# Side-chain swaps in a minibinder for a SpoIIAA-like protein

A phenylalanine on a loop marks this site on the target, a SpoIIAA-like protein from Desulfoluna. Side chains from the second and third helices of an 89-residue minibinder surround its ring. All structures and binding outcomes here are computed rather than measured, so they may be mistaken.

Target sequence: MIDYIIEPEQALILIWNRGETSPRDTIRQLDAMRKDPDYSHDFDTITDITDLKTDFSRQDIVKMAQYSETLPIPKGAKVTRNAIVAPADRTFGTSRMYEQLTNGFVPFKVGVFRDWASALTWIGKNPDALDDLLKAS

Starting binder: NIDDVLEALSPEEKKELRKIAKVIIKILKPILQYLHKRIQDTKEKIEEAEEKGEEADEEDIEELAILQFQYSILRPILILTYYIYFSLQ

That phenylalanine is the target's Phe105. Nearby are its Ile73–Lys75 loop and a helical surface bearing Arg58, Glu69, Met97 and Gln100. Swapped positions always belong to the binder, and the residues they touch to the target. Each variant is compared with the working design, the best so far, and replaces it only if predicted to bind better.

## K29R/L32K/Q33R

On helix 2, Lys29, Leu32 and Gln33 all touch the target's Phe105. Lys29 also hydrogen-bonds to the backbone of Gln100, and Gln33 to that of Asn103. Would this variant bind less well than the starting design?

Prediction: Yes, far less well. No reliable bound arrangement emerges. Putting a charged lysine where leucine covered an aromatic ring is plausibly costly, though the arginines may contribute.

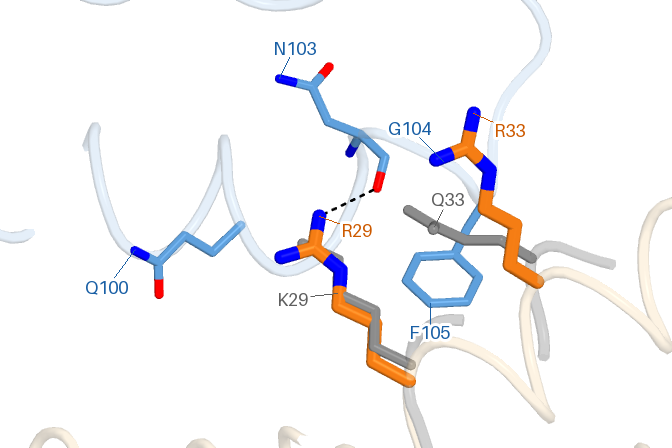
K29R and Q33R beside the target's Gln100, Asn103, Gly104 and Phe105, with old side chains gray, new ones orange and target residues blue. Throughout, dashed lines are the polar contacts of just the one model drawn; the text counts only contacts that most of the models share.

## K22R/L32V

Both sit on helix 2, where Lys22 has no lasting target contact and Leu32 touches Phe105. Is binding diminished in this variant?

Prediction: No, it is about the same. Arg22 stays out of the interface, and Val32 still reaches Phe105, suggesting that leucine's full length is unnecessary. The starting design stays.

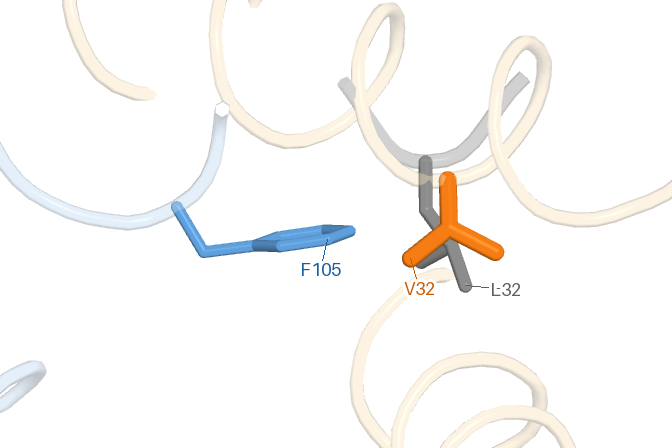
L32V beside the target's Phe105.

## L32A/E44Y

Leu32 rests against Phe105, while Glu44, farther along helix 2, only grazes the target's Lys75. Does this pair improve or worsen binding?

Prediction: It improves it. Ala32 retains the Phe105 contact. Tyr44 lies against Lys75 and hydrogen-bonds to the backbone of Ile73, although the binder's Glu51 loses its salt bridge to Lys75. Tyrosine may suit this loop by pairing a broad ring with a hydrogen-bonding tip, but neither swap is tested alone. This becomes the working design.

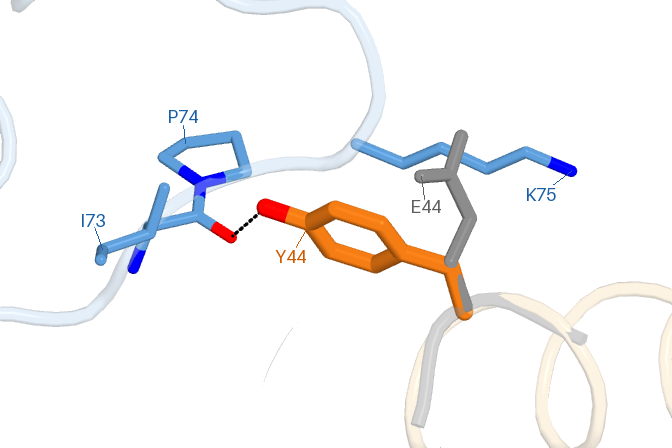
E44Y beside the target's Ile73, Pro74 and Lys75.

## Q40Y/D41E/E48D

Along helix 2, Gln40 touches Ile73, Asp41 has no steady partner, and Glu48 forms a salt bridge with Lys75. Is the effect on affinity positive, negative or null?

Prediction: Positive. Tyr40 touches Ile73, Glu41 remains unengaged, and Asp48 keeps the salt bridge. A ring may cover isoleucine better than glutamine does, but the unchanged partners leave the gain unexplained. These swaps join L32A/E44Y in the working design.

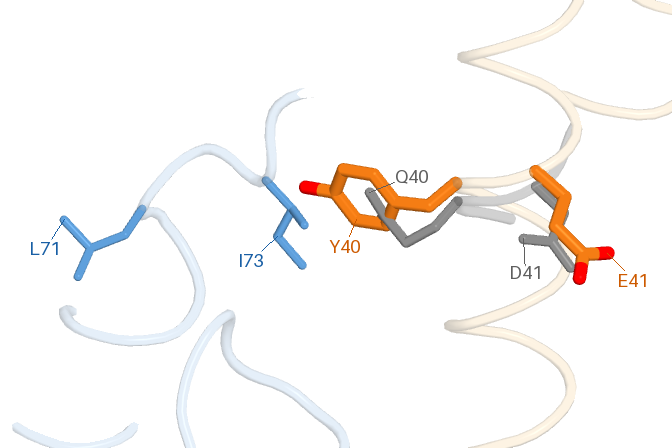
Q40Y and D41E with the target's Leu71 and Ile73.

## Y44W/R75I

Tyr44 holds the Ile73–Lys75 loop. On helix 3, Arg75 forms a salt bridge with Glu69, hydrogen-bonds to the Leu101 backbone and touches Phe105. Is binding impaired by these swaps?

Prediction: Yes, it is impaired. Trp44 preserves the loop contacts, including the hydrogen bond. Ile75 keeps only Phe105, and the binder's Tyr71 also loses its hydrogen bond to Glu69. Dismantling this polar network is the likelier cause. The working design stays.

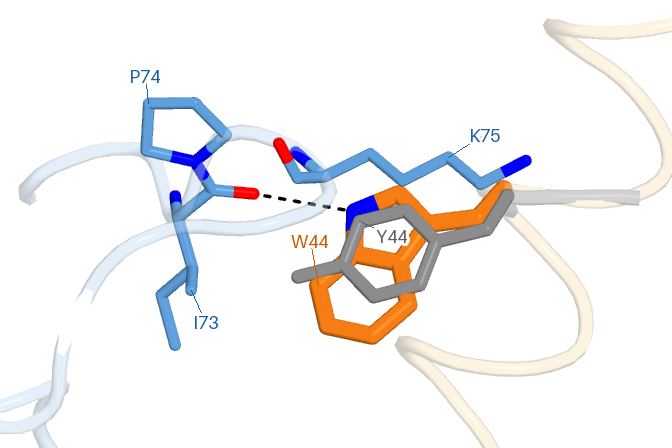
Y44W beside the target's Ile73, Pro74 and Lys75.

## A32Y/D48W

On helix 2, Ala32 touches Phe105 and Asp48 pairs with Lys75. What does making both aromatic do to affinity?

Prediction: It lowers it sharply. The binder finds no dependable placement. Tyrosine may crowd Phe105, and tryptophan cannot form a salt bridge, so either could be responsible. Neither is kept.

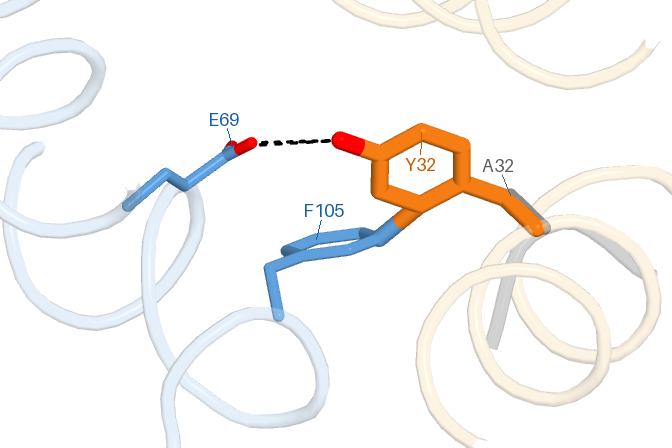
A32Y near the target's Glu69 and Phe105.

## A32Y/I79M

Ala32 borders Phe105, and Ile79 on helix 3 touches the target's Val62. Would this variant bind less well than the working design?

Prediction: Yes, much less well. Again the complex cannot be modelled reliably. Tyr32 is common to this variant and the previous one, strengthening the suspicion of crowding without clearing Met79. Both are discarded.

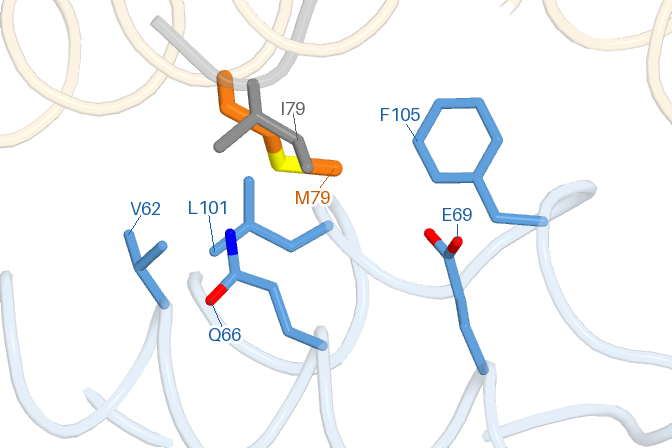
I79M near the target's Val62, Gln66, Glu69, Leu101 and Phe105.

## K29Y/D48Q/S87Q

Lys29 touches Phe105 and bonds to the Gln100 backbone, Asp48 pairs with Lys75, and Ser87 on helix 3 touches Arg58. Is binding diminished here?

Prediction: Yes, greatly. Tyr29 keeps Phe105 but bonds to the Asn103 backbone, which the binder's Gln33 releases. Gln87 still meets Arg58. Gln48 disengages, and although the binder's Glu47 picks up Lys75, its Tyr40 and Tyr44 lose their hold on Ile73. The scattered losses suggest a shifted helix 2. The working design stays.

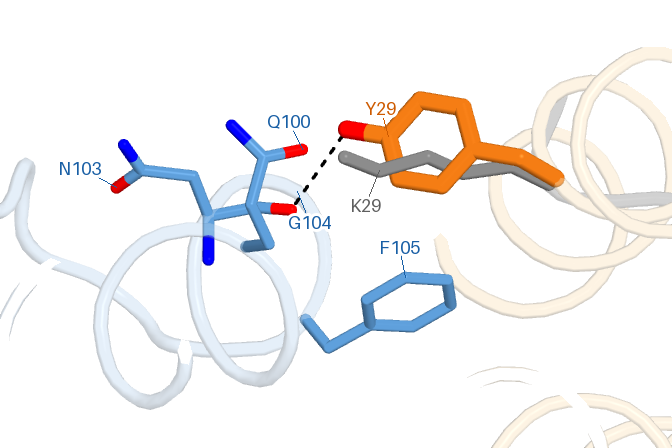
K29Y beside the target's Gln100, Asn103, Gly104 and Phe105.

## H36V/Y71R

His36 on helix 2 and Tyr71 on helix 3 both touch Phe105. His36 also hydrogen-bonds to its backbone, and Tyr71 to Glu69. Does this pair improve or worsen binding?

Prediction: It worsens it. Val36 touches the ring but cannot supply the hydrogen bond. Arg71 forms a salt bridge with Glu69 yet leaves Phe105, and the binder's Tyr44 loses its bond to Ile73. Charge pairing apparently cannot make up for these losses. Neither swap is kept.

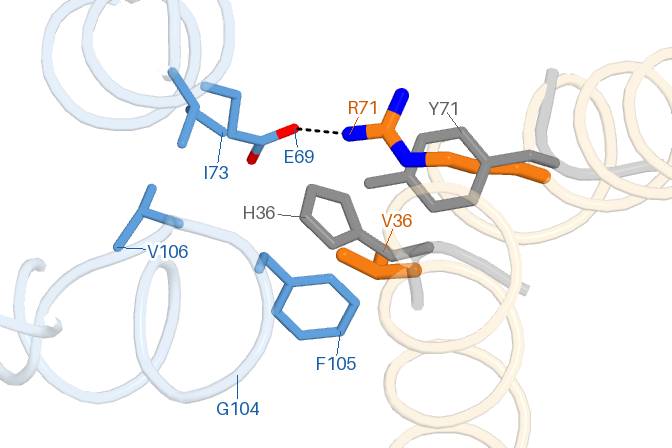
H36V and Y71R with the target's Glu69, Ile73 and Phe105.

## Q33K/R75S/F86L

Gln33 bonds to the Asn103 backbone and touches Gly104 and Phe105. Arg75 links Glu69, Leu101 and Phe105, while Phe86 on helix 3 covers Met97 and Gln100. Is the effect on affinity positive, negative or null?

Prediction: Strongly negative. No trustworthy complex emerges. Serine is presumably too short to replace arginine's links, but with several interface positions altered, blame cannot be assigned. All are discarded.

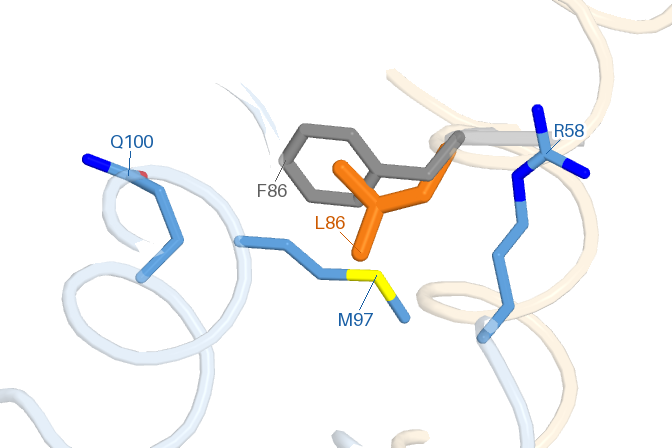
F86L near the target's Arg58, Met97 and Gln100, with the variant laid onto the earlier design's pose.

## A32I/Y71N/S87Y

Ala32 and Tyr71 flank Phe105, Tyr71 also bonds to Glu69, and Ser87 meets Arg58. Is binding impaired by these swaps?

Prediction: Yes, severely. Ile32 and Tyr87 keep their partners, but Asn71 has none, and the binder's His36 and Tyr44 lose their hydrogen bonds to the target backbone. Asparagine probably lacks the reach to span Glu69 and Phe105, though added bulk at the other positions may matter too. The working design stays.

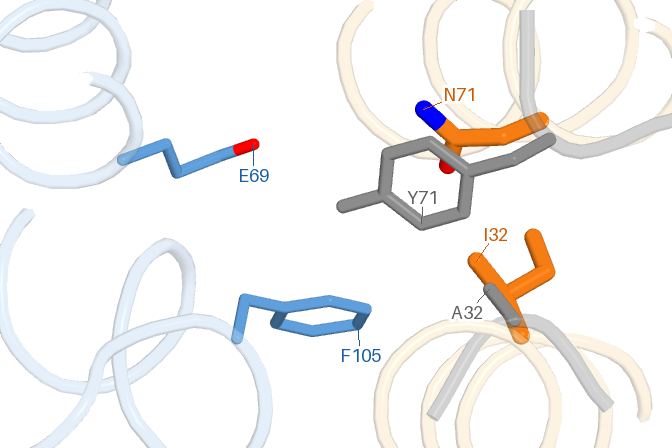
Y71N and A32I with the target's Glu69 and Phe105.

## Y44Q/F86Q

Tyr44 bonds to the Ile73 backbone and lies along Pro74 and Lys75, while Phe86 covers Met97 and Gln100. What does glutamine at both positions do to affinity?

Prediction: It lowers it greatly. Gln44 merely brushes Lys75. Gln86 still touches Met97 and gains a hydrogen bond to Gln100, and the binder's Glu51 regains Lys75. These polar gains seem poor compensation for the lost aromatic surfaces. Neither swap is kept.

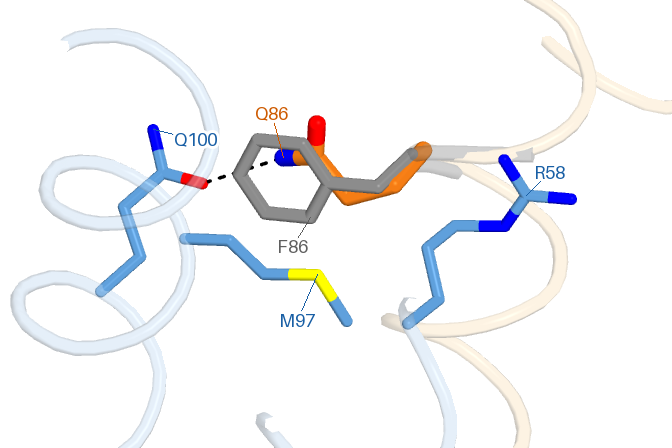
F86Q beside the target's Arg58, Met97 and Gln100.

## K29L/L78N

Lys29 on helix 2 and Leu78 on helix 3 both touch Phe105, and Lys29 bonds to the Gln100 backbone. Would this variant bind less well than the working design?

Prediction: No, about as well. Leu29 keeps Phe105 without the hydrogen bond, Asn78 only skims the ring, and the binder's Ile79 gains contact with Leu101. Either the lost contacts matter little or the changes offset each other. The working design stays.

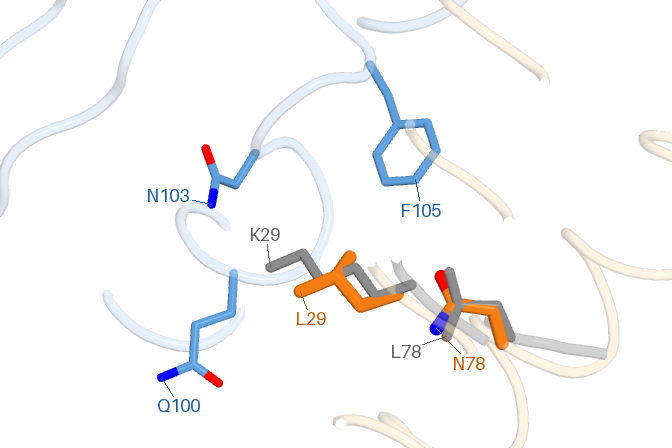
K29L and L78N with the target's Gln100, Asn103 and Phe105.

## F86H/S87P

Near the end of helix 3, Phe86 covers Met97 and Gln100, and Ser87 touches Arg58. Is binding diminished in this variant?

Prediction: Yes, by a wide margin. His86 keeps Met97 but leaves Gln100, and Pro87 scarcely reaches Arg58. That target arginine now bonds to the binder's backbone at positions 83 and 86, but also lies near the binder's like-charged Arg18. Proline may distort the helix end, and histidine offers a more polar ring. Both are discarded.

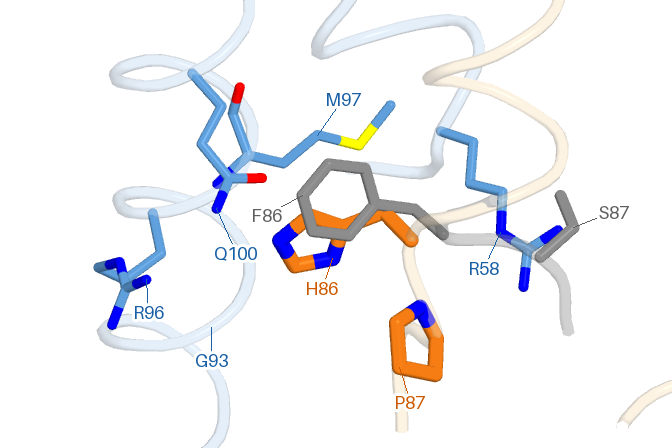
F86H and S87P with the target's Arg58, Met97 and Gln100.

## E47Q/D48N/Y83K

On helix 2, Glu47 grazes Lys75 and Asp48 pairs with it. Tyr83 on helix 3 lies against Arg58 and Gln59. Do these swaps improve or worsen binding?

Prediction: They worsen it greatly. Gln47 disengages, Asn48 trades the salt bridge for a hydrogen bond, and the binder's Tyr44 releases Ile73 and Pro74. Lys83 bonds to Gln59 but leaves Arg58. Making the binder more positive opposite the target's Lys75 and Arg58 is plausibly unfavorable. The working design stays.

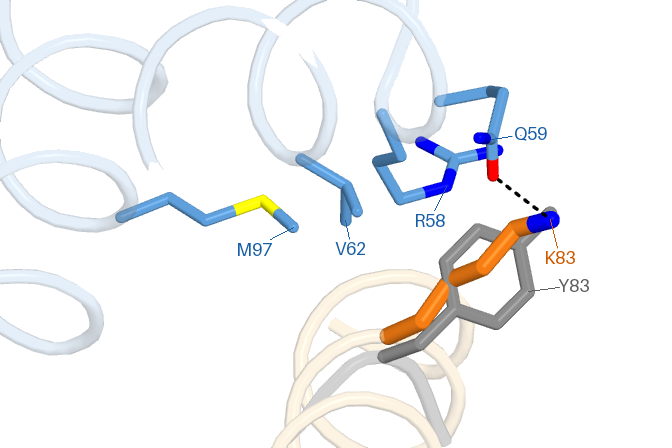
Y83K near the target's Arg58, Gln59, Val62 and Met97.

## Y40F/Y71W/F86V

Tyr40 touches Ile73, Tyr71 spans Glu69 and Phe105, and Phe86 covers Met97 and Gln100. Is the effect on affinity positive, negative or null?

Prediction: Strongly negative. Phe40 keeps Ile73 and adds Pro72, but Trp71 retains only Phe105 and Val86 only Met97. The lost Glu69 hydrogen bond and the smaller cover at position 86 are the likelier causes. None is kept.

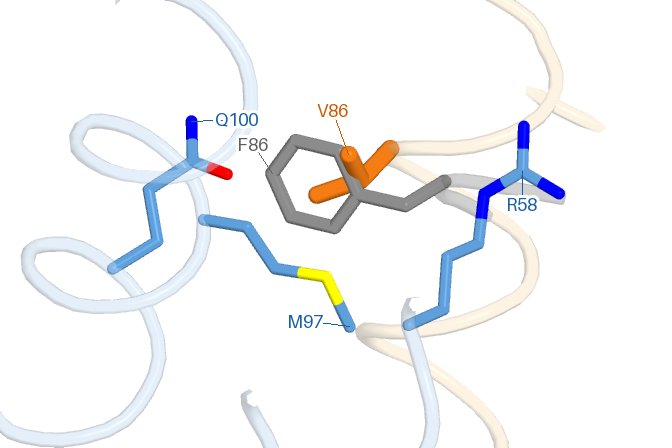
F86V beside the target's Arg58, Met97 and Gln100.

## The resulting design

The best design carries L32A/Q40Y/D41E/E44Y/E48D. It is predicted to bind far better than the start, with a confidently modelled interface.

Final binder: NIDDVLEALSPEEKKELRKIAKVIIKILKPIAQYLHKRIYETKYKIEDAEEKGEEADEEDIEELAILQFQYSILRPILILTYYIYFSLQ

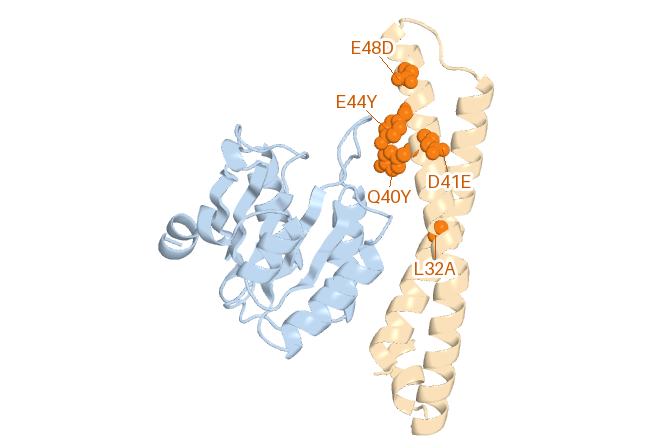
The final complex, with the target pale blue, the binder pale orange and side chains that differ from the start as orange spheres.

## What this target wants

Because the swaps come in groups, preferences at single positions are inferences. Around the target's Phe105, the predictions favor a small nonpolar residue at binder position 32, with Gln33 and His36 bonding to the loop backbone. Positions 29 and 78 tolerate some change. The target's Glu69 is best served by Tyr71 and Arg75, which combine polar bonds with contact to Phe105.

Along the target's Ile73–Lys75 loop, the predictions favor tyrosines at positions 40 and 44 and an acid at 48. On the helical surface, they favor keeping the binder's Tyr83 against Arg58 and Gln59, and its Phe86 over Met97 and Gln100. They argue against bulk or charge at 32, shortening Arg75, neutralizing position 48, proline at 87, and trading these aromatic rings for smaller or more polar side chains.